# Supplementary Note: Sequential Mutation of an Antibody Fv Against a Cyanobacterial DUF433 Domain Protein

The target was a DUF433 domain-containing protein from an unclassified member of the Cyanobacteriota; the sequence used may be one domain of it.

Target sequence: MQPFTRITCDSEFMAGKPCIRHLPITVETIISMMASHYSTAEIRQTYPELEEADFKEVIAYAKWRIQETNPIDIGNKKVEKICESAT

The site considered here combined helical residues, among them Ile31, Met34, Ile59, Ala62 and Ile66, with loop residues such as Lys17, Thr26, Glu68, Thr69 and Asn70. It therefore offered greasy patches bordered by charged and polar groups.

The binder was an antibody Fv. Its residues carry the prefix H: or L: and are numbered sequentially along each chain; residues without a prefix belong to the target.

Starting design: VH: QVQLVQSGAEVRKPGASVKVSCKASGDTFSIPALSWVRQAPGQGLEWMGGIFPVLDMTNYAQAFQGRVTITANESTSTAYMELSSLRSEDTAIYYCARLTGDHFVLDYWGAGTLVTVSS VL: DIQMTQSPSTLSASIGDRVTITCRASEGIYNDLAWYQQKPGKAPKLLIYKASSLQSGAPSRFSGSGSGTDFTLTISSLQPDDFATYYCQQNYRFPLTFGGGTKLEIK

Computed backbone of the complex, before any changes:
């Protein structure tokens, strides 16, 4: 299991949505832009704060959230709690 | 805004296959993920699976593993669900729905496609 | 798979009543729960996400509460438009699973 050092969730920031490195840029926004066929270069034109490693981690995080085989244990539990909702 | 347009009703015999389409339309907004949910007459909702084109992934509920195939054509913004080895119990309305990337909720639904399996 | 149990399966109520529908998960799902409303012949419609967040366009008389395994949908004052079937759904882990539904009928 892989830790996500570039994905942040703060219940008092962006309504608790998963964001990139405390920036006001959500994982959903980036995935949606990729789904609209924007390249990472084009996304960085809109969000110049983004780094190449951010896109790799956004993809890995989204894949991890989708996999049904993420059982609750010490490692999986920590990753599953990265983005808890606000209180 | 986002509209999900499904193909028309289908009738099949037991043992056959059916393929239902779901086209996203509206502005240039794309679908980050799409799910298929079915509802037999008078019954509840059953999630069948979903496709995540940007991630090149699919996920299927265990009950449908081996019988369902979900695909997408990103250039046409169209997803497909194919269900094989049909039985009378597969008679249902099949919905496609957008799955949000952050909360995994189904916020926009197609109108449904009735599939009837009868001998 | 995470099993979702709704109760009651059928509920009869009068206009103006306060209505409560419950949903229980077979394991802890934090607040990763959604509620949907479905009217006959129509697709379901999202009402509540993250257990308590009201979807844009949903009437304010709908509210959700709970966390962990026990969740409630409340309609504070029942209106004619609210007679429908309600489903909970967990979105904590795939496969996504729905409760069996609660049919809300006029008394």
């Amino acid at each position: 299991m892989q830790p996500f050092t570039r994905i942040t969730c703060d219940s008092e920031f962006m309504a608790g949505k998963p964001c990139i490195r405390h920036l006001p840029i959500t994982v959903e926004t980036i995935i949606s832009m990729m789904a609209s066929h924007y390249s990472t270069a084009e996304i960085r034109q809109t969000y110049p704060e983004l780094e190449e490693a951010d896109f790799k981690e956004v993809i890995a995080y989204a894949k991890w959230r989708i996999q049904e085989t993420n059982p609750i244990d010490i490692g999986n539990k920590k990753v599953e709690k990265i983005c808890e909702s606000a209180t | 805004q986002v509209q999900l347009v499904q193909s028309g009703a289908e009738v099949r015999k037991p043992g056959a296959s059916v393929k239902v389409s779901c086209k996203a339309s509206g502005d240039t907004f794309s679908i980050p993920a799409l799910s298929w949910v079915r509802q037999a007459p008078g019954q509840g909702l059953e999630w069948m699976g979903g496709i995540f084109p940007v991630l090149d992934m699919t996920n299927y509920a265990q009950a449908f593993q081996g019988r369902v195939t979900i695909t997408a054509n990103e250039s046409t913004s169209t997803a497909y669900m194919e269900l094989s080895s049909l039985r009378s119990e597969d008679t249902a309305i099949y919905y496609c729905a957008r799955l949000t990337g952050d909360h995994f909720v189904l916020d926009y639904w197609g109108a449904g496609t009735l599939v009837t399996v009868s001998s | 798979d995470i099993q979702m149990t709704q109760s009651p399966s059928t509920l009869s109520a009068s206009i103006g009543d306060r209505v409560t529908i419950t949903c229980r998960a077979s394991e802890g799902i934090y607040n990763d729960l959604a509620w949907y409303q479905q009217k006959p012949g129509k697709a379901p419609k999202l009402l509540i996400y993250k257990a308590s967040s009201l979807q844009s366009g949903a009437p304010s008389r709908f509210s959700g509460s709970g966390s962990g395994t026990d969740f409630t949908l409340t309609i504070s004052s029942l209106q004619p438009d609210d007679f429908a079937t309600y489903y909970c759904q967990q979105n904590y882990r795939f496969p996504l699973t729905f409760g069996g539904g609660t049919k809300l009928e006029i008394k």

Nothing was measured in a laboratory: the structures were predicted, and each effect was called from the prediction model's own score for the interface. The model gave no trustworthy placement of the starting design on the target. Each round mutated the running best, which was replaced only when a variant scored higher.

## 1. Mutations at H:28 and L:93

Threonine H:28 was changed to isoleucine and arginine L:93 to phenylalanine. The double mutant was inferior by the score, and the starting design was kept. The first mutation, in CDR-H1, swapped a small polar side chain for a greasy one; the second, in CDR-L3, removed a positive charge and added an aromatic ring. Neither residue had a reliable contact before or after, so the model offered no structural explanation.

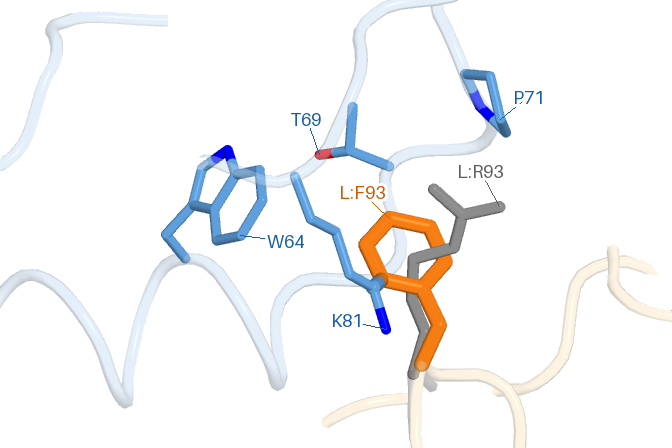
Arginine L:93 to phenylalanine, with the old side chain in gray, the new one in orange and target residues Trp64, Thr69, Pro71 and Lys81 in blue. Throughout, dashed lines are the polar contacts of just the one model drawn; the text follows the consensus of the predictions, so the two can differ.

## 2. Mutations at H:102 and L:94

Aspartate H:102 was changed to leucine and phenylalanine L:94 to tyrosine. This was a poorer predicted binder, so the starting design remained the running best. In CDR-H3 a negative charge gave way to a hydrophobic side chain, while in CDR-L3 an aromatic ring gained a hydroxyl. With no dependable pose on either side of the change, the drop could not be traced to a contact or assigned to one mutation.

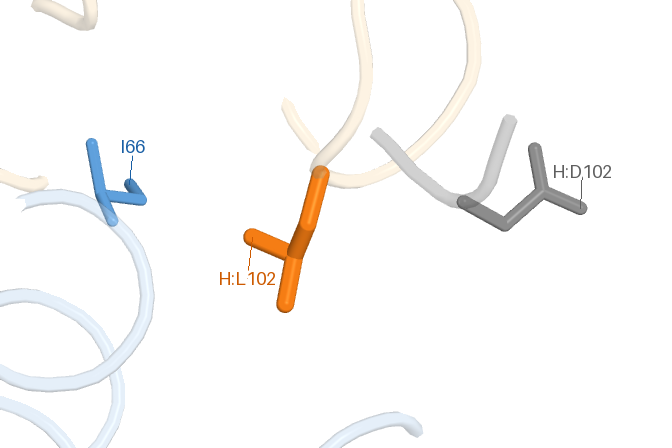
Aspartate H:102 to leucine, shown near target residue Ile66.

## 3. Mutations at H:28, H:100 and L:94

Threonine H:28 was changed to isoleucine, threonine H:100 to tyrosine and phenylalanine L:94 to asparagine. Predicted binding was weaker, and the variant was set aside. The set placed a greasy residue in CDR-H1, a large aromatic one in CDR-H3 and a compact polar one in CDR-L3. Again no reliable contacts were available. Isoleucine H:28 had also been present in round 1, but it had never been tested alone.

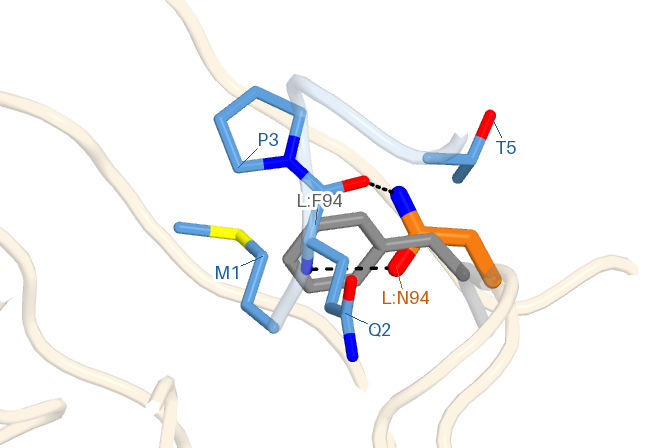
Phenylalanine L:94 to asparagine, shown with target residues Met1, Gln2, Pro3 and Thr5.

## 4. Mutations at H:102 and H:104

Aspartate H:102 was changed to glutamate and phenylalanine H:104 to leucine. The pair was predicted to be harmless, scoring about the same, and the running best did not change. Both were conservative swaps within CDR-H3: one kept the negative charge on a longer side chain, the other kept a hydrophobic group but lost the ring. That retained character may be why the score held, although no reliable contacts were there to confirm it.

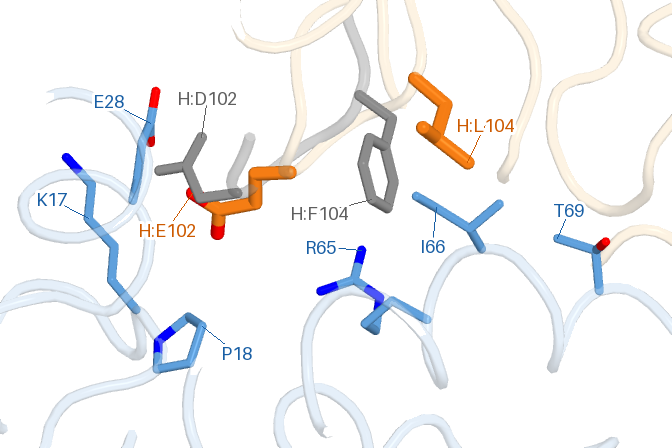
Aspartate H:102 to glutamate and phenylalanine H:104 to leucine, with target residues Lys17, Pro18, Glu28, Arg65, Ile66 and Thr69.

## 5. Mutations at H:52 and H:101

Phenylalanine H:52 was changed to tyrosine and glycine H:101 to isoleucine. The double mutant was superior by the score and became the running best. The contacts could now be read: H:Tyr52, in CDR-H2, lay against Ile66, and the backbone of H:Ile101, in CDR-H3, hydrogen-bonded to Glu28. Isoleucine supplied hydrophobic bulk where glycine had none, which may have steadied the loop, but the two mutations were not separated.

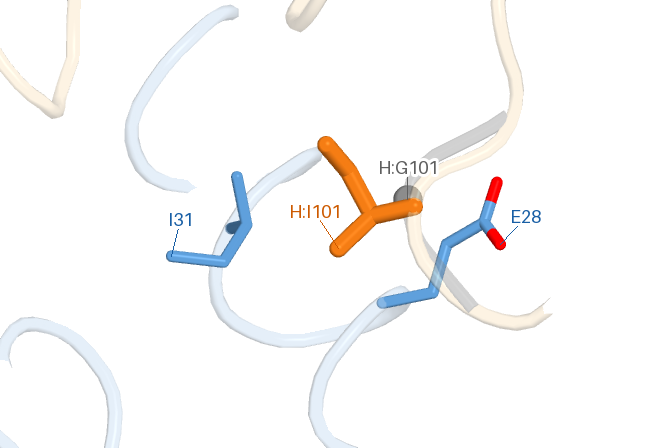
Glycine H:101 to isoleucine, with target residues Glu28 and Ile31.

## 6. Mutations at H:52, H:102 and H:104

Tyrosine H:52 was changed to leucine, aspartate H:102 to arginine and phenylalanine H:104 to glutamate. The triple mutant was predicted to bind far more weakly, and the round 5 design was retained. Beforehand, H:Tyr52 covered Ile66, H:Phe104 lay over Arg65 and Ile66, and H:Asp102 met Glu28 through a backbone hydrogen bond, despite their like charges. No reliable contact survived at these positions. Putting a charged glutamate where an aromatic ring had covered Ile66 was a plausible contributor, but the three effects could not be divided.

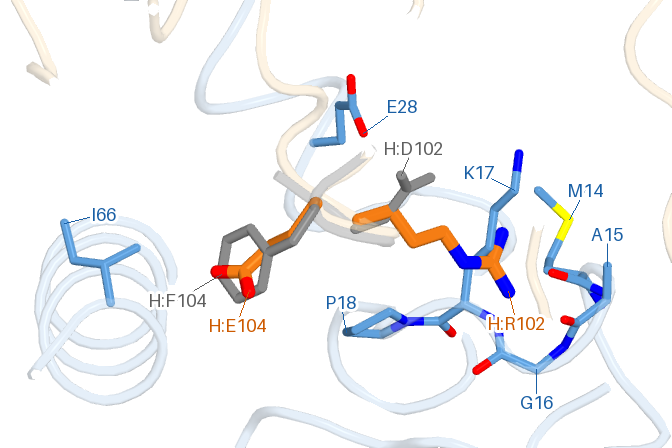
Aspartate H:102 to arginine and phenylalanine H:104 to glutamate, with target residues Met14, Ala15, Gly16, Lys17, Pro18, Glu28 and Ile66.

## 7. Mutations at H:28 and H:29

Threonine H:28 was changed to asparagine and phenylalanine H:29 to glycine. The score called this pair strongly harmful, and it was not carried forward. Both original CDR-H1 residues had only grazed Ser36, and the replacements had no reliable contact at all. Such slight touches hardly explain so large a fall. Glycine's extra backbone freedom may have unsettled the loop, though the asparagine could have shared the blame.

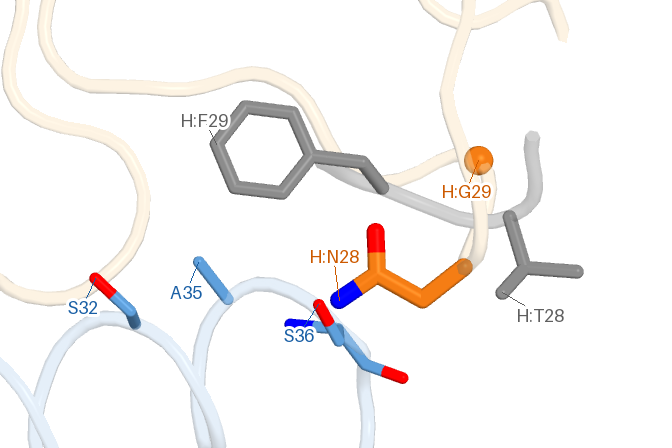
Threonine H:28 to asparagine and phenylalanine H:29 to glycine, with target residues Ser32, Ala35 and Ser36.

## 8. Mutations at H:54 and H:57

Valine H:54 was changed to phenylalanine and methionine H:57 to isoleucine. The result was a poorer predicted binder, and the running best stood. H:Val54 had rested on Met34 and Ala35; H:Phe54 reached those two and also Ile31 and Ile59. H:Met57 had covered Lys63 and Ile66, whereas H:Ile57 touched Lys63 and Gln67. Elsewhere, H:Leu55 lost its packing on Ile59 and H:Ile101 its backbone hydrogen bond to Glu28. The bulkier ring may have gained surface at its neighbors' expense.

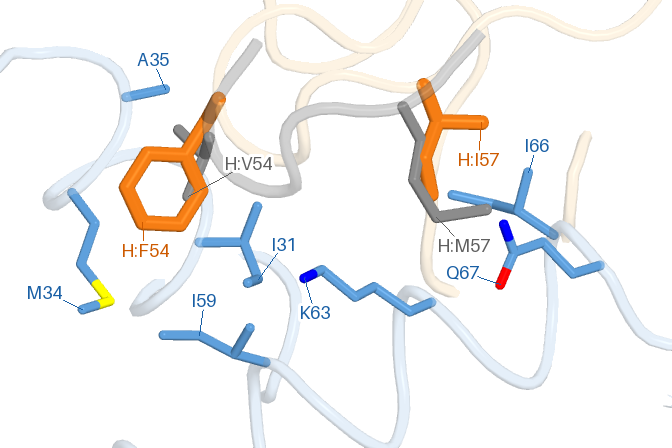
Valine H:54 to phenylalanine and methionine H:57 to isoleucine, with target residues Ile31, Met34, Ala35, Ile59, Lys63, Ile66 and Gln67.

## 9. Mutations at H:52, H:55 and L:31

Tyrosine H:52 was changed to methionine, leucine H:55 to glutamine and asparagine L:31 to leucine. By the score this triple mutant was greatly inferior, so the round 5 design stayed in place. H:Tyr52 had covered Ile66, H:Leu55 had nestled against Ile59, Ala62 and Lys63, and L:Asn31, in CDR-L1, had only brushed Thr87. None of the replacements made a reliable contact. Polar glutamine was probably a poor match for the greasy surface of Ile59 and Ala62, but it was not tested alone.

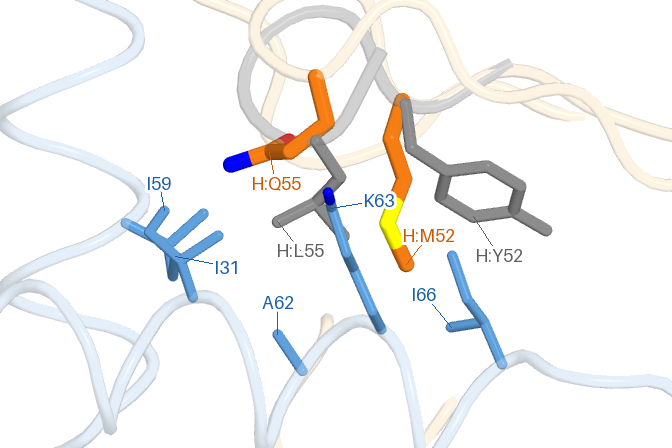
Leucine H:55 to glutamine and tyrosine H:52 to methionine, with target residues Ile31, Ile59, Ala62, Lys63 and Ile66.

## 10. Mutations at H:28 and H:52

Threonine H:28 was changed to valine and tyrosine H:52 to leucine. Predicted binding was much weaker, and the variant was dropped. H:Thr28 had merely skimmed Ser36, while H:Tyr52 had packed against Ile66; both contacts lost their reliable placement. Leucine is hydrophobic but lacks tyrosine's ring and hydroxyl, so greasiness alone was perhaps not enough at H:52. The accompanying valine keeps that inference tentative.

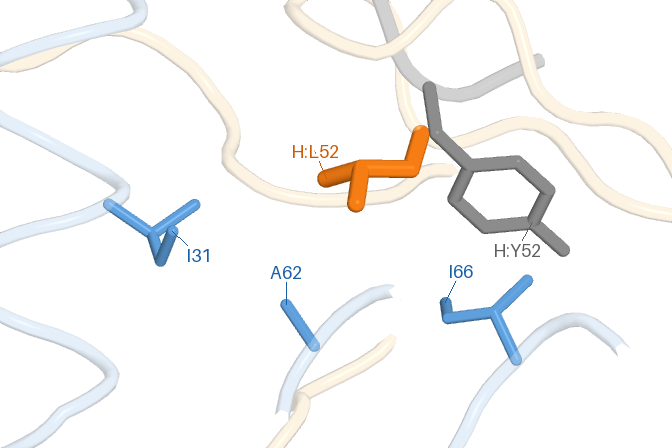
Tyrosine H:52 to leucine, with target residues Ile31, Ala62 and Ile66.

## 11. Mutations at H:30, L:50 and L:94

Serine H:30 was changed to aspartate, lysine L:50 to glycine and phenylalanine L:94 to valine. The combination was predicted to be harmful, leaving the running best unchanged. H:Ser30 had lightly touched Ala35 and Ser36, L:Lys50, in CDR-L2, had lightly touched Cys83, and L:Phe94 had covered Ile66. All three contacts disappeared from the reliable picture. Valine is smaller than phenylalanine and brings no polar group in compensation, which may have mattered, but the round did not isolate it.

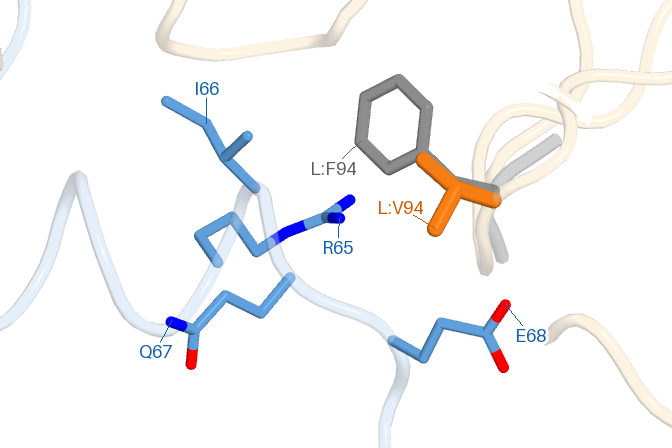
Phenylalanine L:94 to valine, with target residues Arg65, Ile66, Gln67 and Glu68.

## 12. Mutations at H:55 and L:93

Leucine H:55 was changed to lysine and arginine L:93 to tyrosine. This pair was a far poorer predicted binder, and the round 5 design was kept. H:Leu55 had packed on Ile59, Ala62 and Lys63, while L:Arg93 had barely met Asn70; neither replacement had a reliable contact. A lysine at H:55 would have brought positive charge toward Lys63 and a greasy patch, a likely mismatch, although tyrosine L:93 changed at the same time.

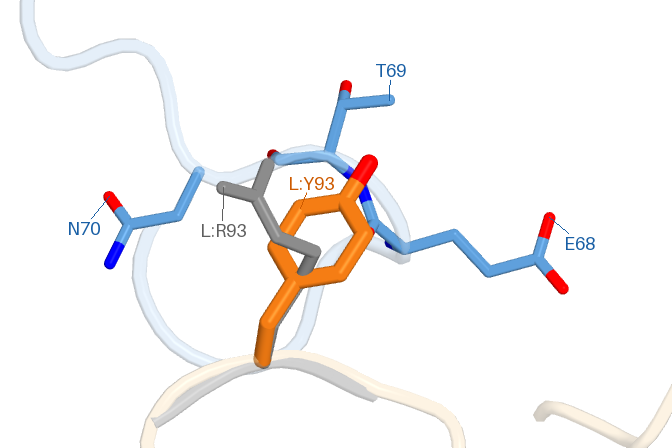
Arginine L:93 to tyrosine, with target residues Glu68, Thr69 and Asn70.

## 13. Mutations at H:101 and H:103

Isoleucine H:101 was changed to valine and histidine H:103 to asparagine. The score barely moved, so the pair was not adopted. H:Val101 kept the backbone hydrogen bond to Glu28 and packed on Glu28 and Ile31. H:His103 had only grazed Lys17, and H:Asn103 held no steady contact. Valine and isoleucine are both branched and hydrophobic, which fits the unchanged result.

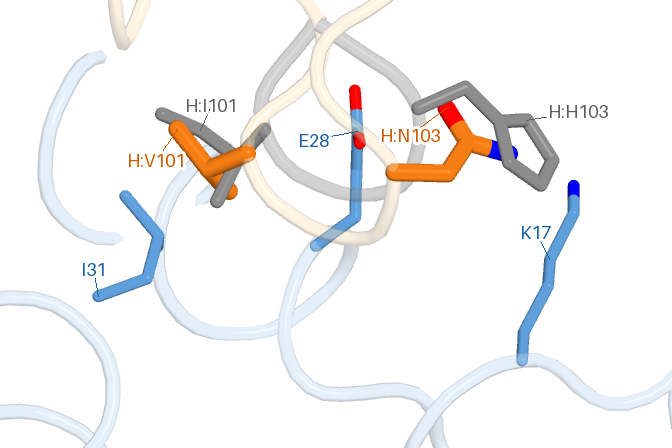
Isoleucine H:101 to valine and histidine H:103 to asparagine, with target residues Lys17, Glu28 and Ile31.

## 14. Mutations at H:30, H:33 and L:93

Serine H:30 was changed to glycine, alanine H:33 to leucine and arginine L:93 to phenylalanine. The triple mutant was predicted to bind more tightly and became the new running best. H:Gly30 still touched Ala35 and Ser36 lightly and now His37 too; H:Leu33 reached Ile31, which alanine had not. L:Arg93 had grazed Asn70, whereas L:Phe93 packed on Thr69, Pro71 and Lys78. The pose also shifted, adding a hydrogen bond from H:Glu74 to His37 and packing of H:Ile101 on Ala62, but bringing L:Asp32 near like-charged Glu84. Exchanging a positive charge for a ring beside Pro71 and Lys78 may have helped, yet the same change had accompanied a loss in round 1, so its effect remained unproven.

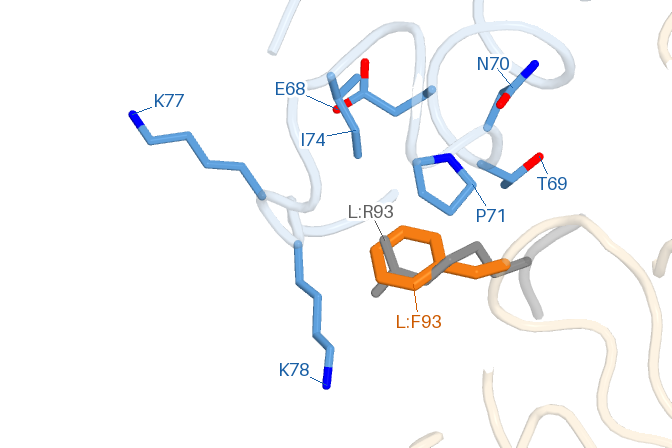
Arginine L:93 to phenylalanine, with target residues Glu68, Thr69, Asn70, Pro71, Ile74, Lys77 and Lys78.

## 15. Mutations at H:29, H:100 and L:94

Phenylalanine H:29 was changed to serine, threonine H:100 to tyrosine and phenylalanine L:94 to asparagine. Superior by the score, this variant replaced the round 14 design. H:Phe29 had grazed Ser36 and His37; the H:Ser29 side chain hydrogen-bonded to the backbone of Ser36. H:Thr100 had barely met Glu28, while H:Tyr100 packed on it and hydrogen-bonded to Lys17. L:Phe94 had packed on Thr69 and Asn70; the L:Asn94 side chain instead hydrogen-bonded to the backbones of Ile66 and Glu68, and its backbone bonded with that of Glu68 rather than Thr69. H:Asp102 gained hydrogen bonds to Thr26 and the Glu28 backbone, whereas the bond from H:Glu74 to His37 and the packing of H:Phe104 on Thr69 were lost. New polar partners probably outweighed the lost ring contacts, with credit shared among the three.

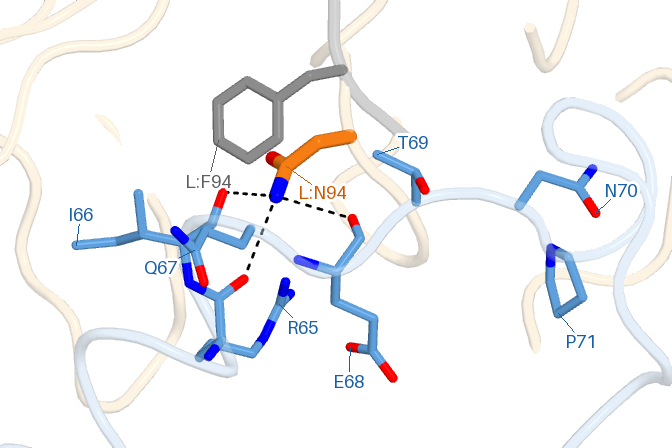
Phenylalanine L:94 to asparagine, with target residues Arg65, Ile66, Gln67, Glu68, Thr69, Asn70 and Pro71.

## The final design

The round 15 variant was the overall best, far superior to the starting design by the score, and its interface was predicted with confidence. Whether it truly binds is unknown.

Final design: VH: QVQLVQSGAEVRKPGASVKVSCKASGDTSGIPLLSWVRQAPGQGLEWMGGIYPVLDMTNYAQAFQGRVTITANESTSTAYMELSSLRSEDTAIYYCARLYIDHFVLDYWGAGTLVTVSS VL: DIQMTQSPSTLSASIGDRVTITCRASEGIYNDLAWYQQKPGKAPKLLIYKASSLQSGAPSRFSGSGSGTDFTLTISSLQPDDFATYYCQQNYFNPLTFGGGTKLEIK

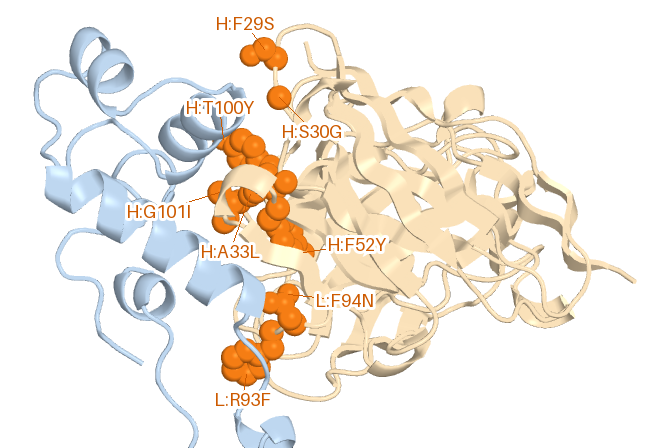
The whole final complex, with the target in pale blue, the binder in pale orange and the side chains that differ from the start as orange spheres.

## What this target wanted from a binder

The predictions favored a hydrophobic heavy-chain core set against the target's helices. Leucine at H:55 covered Ile59 and Ala62, and both polar or charged replacements appeared in far poorer variants. Tyrosine at H:52 sat on Ile66; leucine and methionine fared badly there, always in company. Valine at H:54 suited Met34 and Ala35, with phenylalanine possibly too large. H:101 accepted isoleucine or valine, and H:104 seemed to need a hydrophobic residue, not glutamate.

Around that core, polar partners were favored. An acid at H:102 reached Thr26 and the Glu28 backbone, while leucine and arginine there accompanied losses. Tyrosine at H:100 met Lys17 and Glu28, and serine at H:29 met Ser36, where glycine had coincided with a large drop. On the light chain, phenylalanine at L:93 covered the loop from Glu68 to Pro71, asparagine at L:94 bonded to the backbones of Ile66 and Glu68, and aspartate at L:32 formed a salt bridge with Lys81.

The predictions advised against charge or polarity over Ile59, Ala62 and Ile66, and against disturbing threonine H:28, whose every replacement came in a losing round. Most mutations were tested in groups, and tyrosine H:100 and asparagine L:94 appeared in both a losing and a winning set. These preferences are therefore best treated as hypotheses to test one mutation at a time.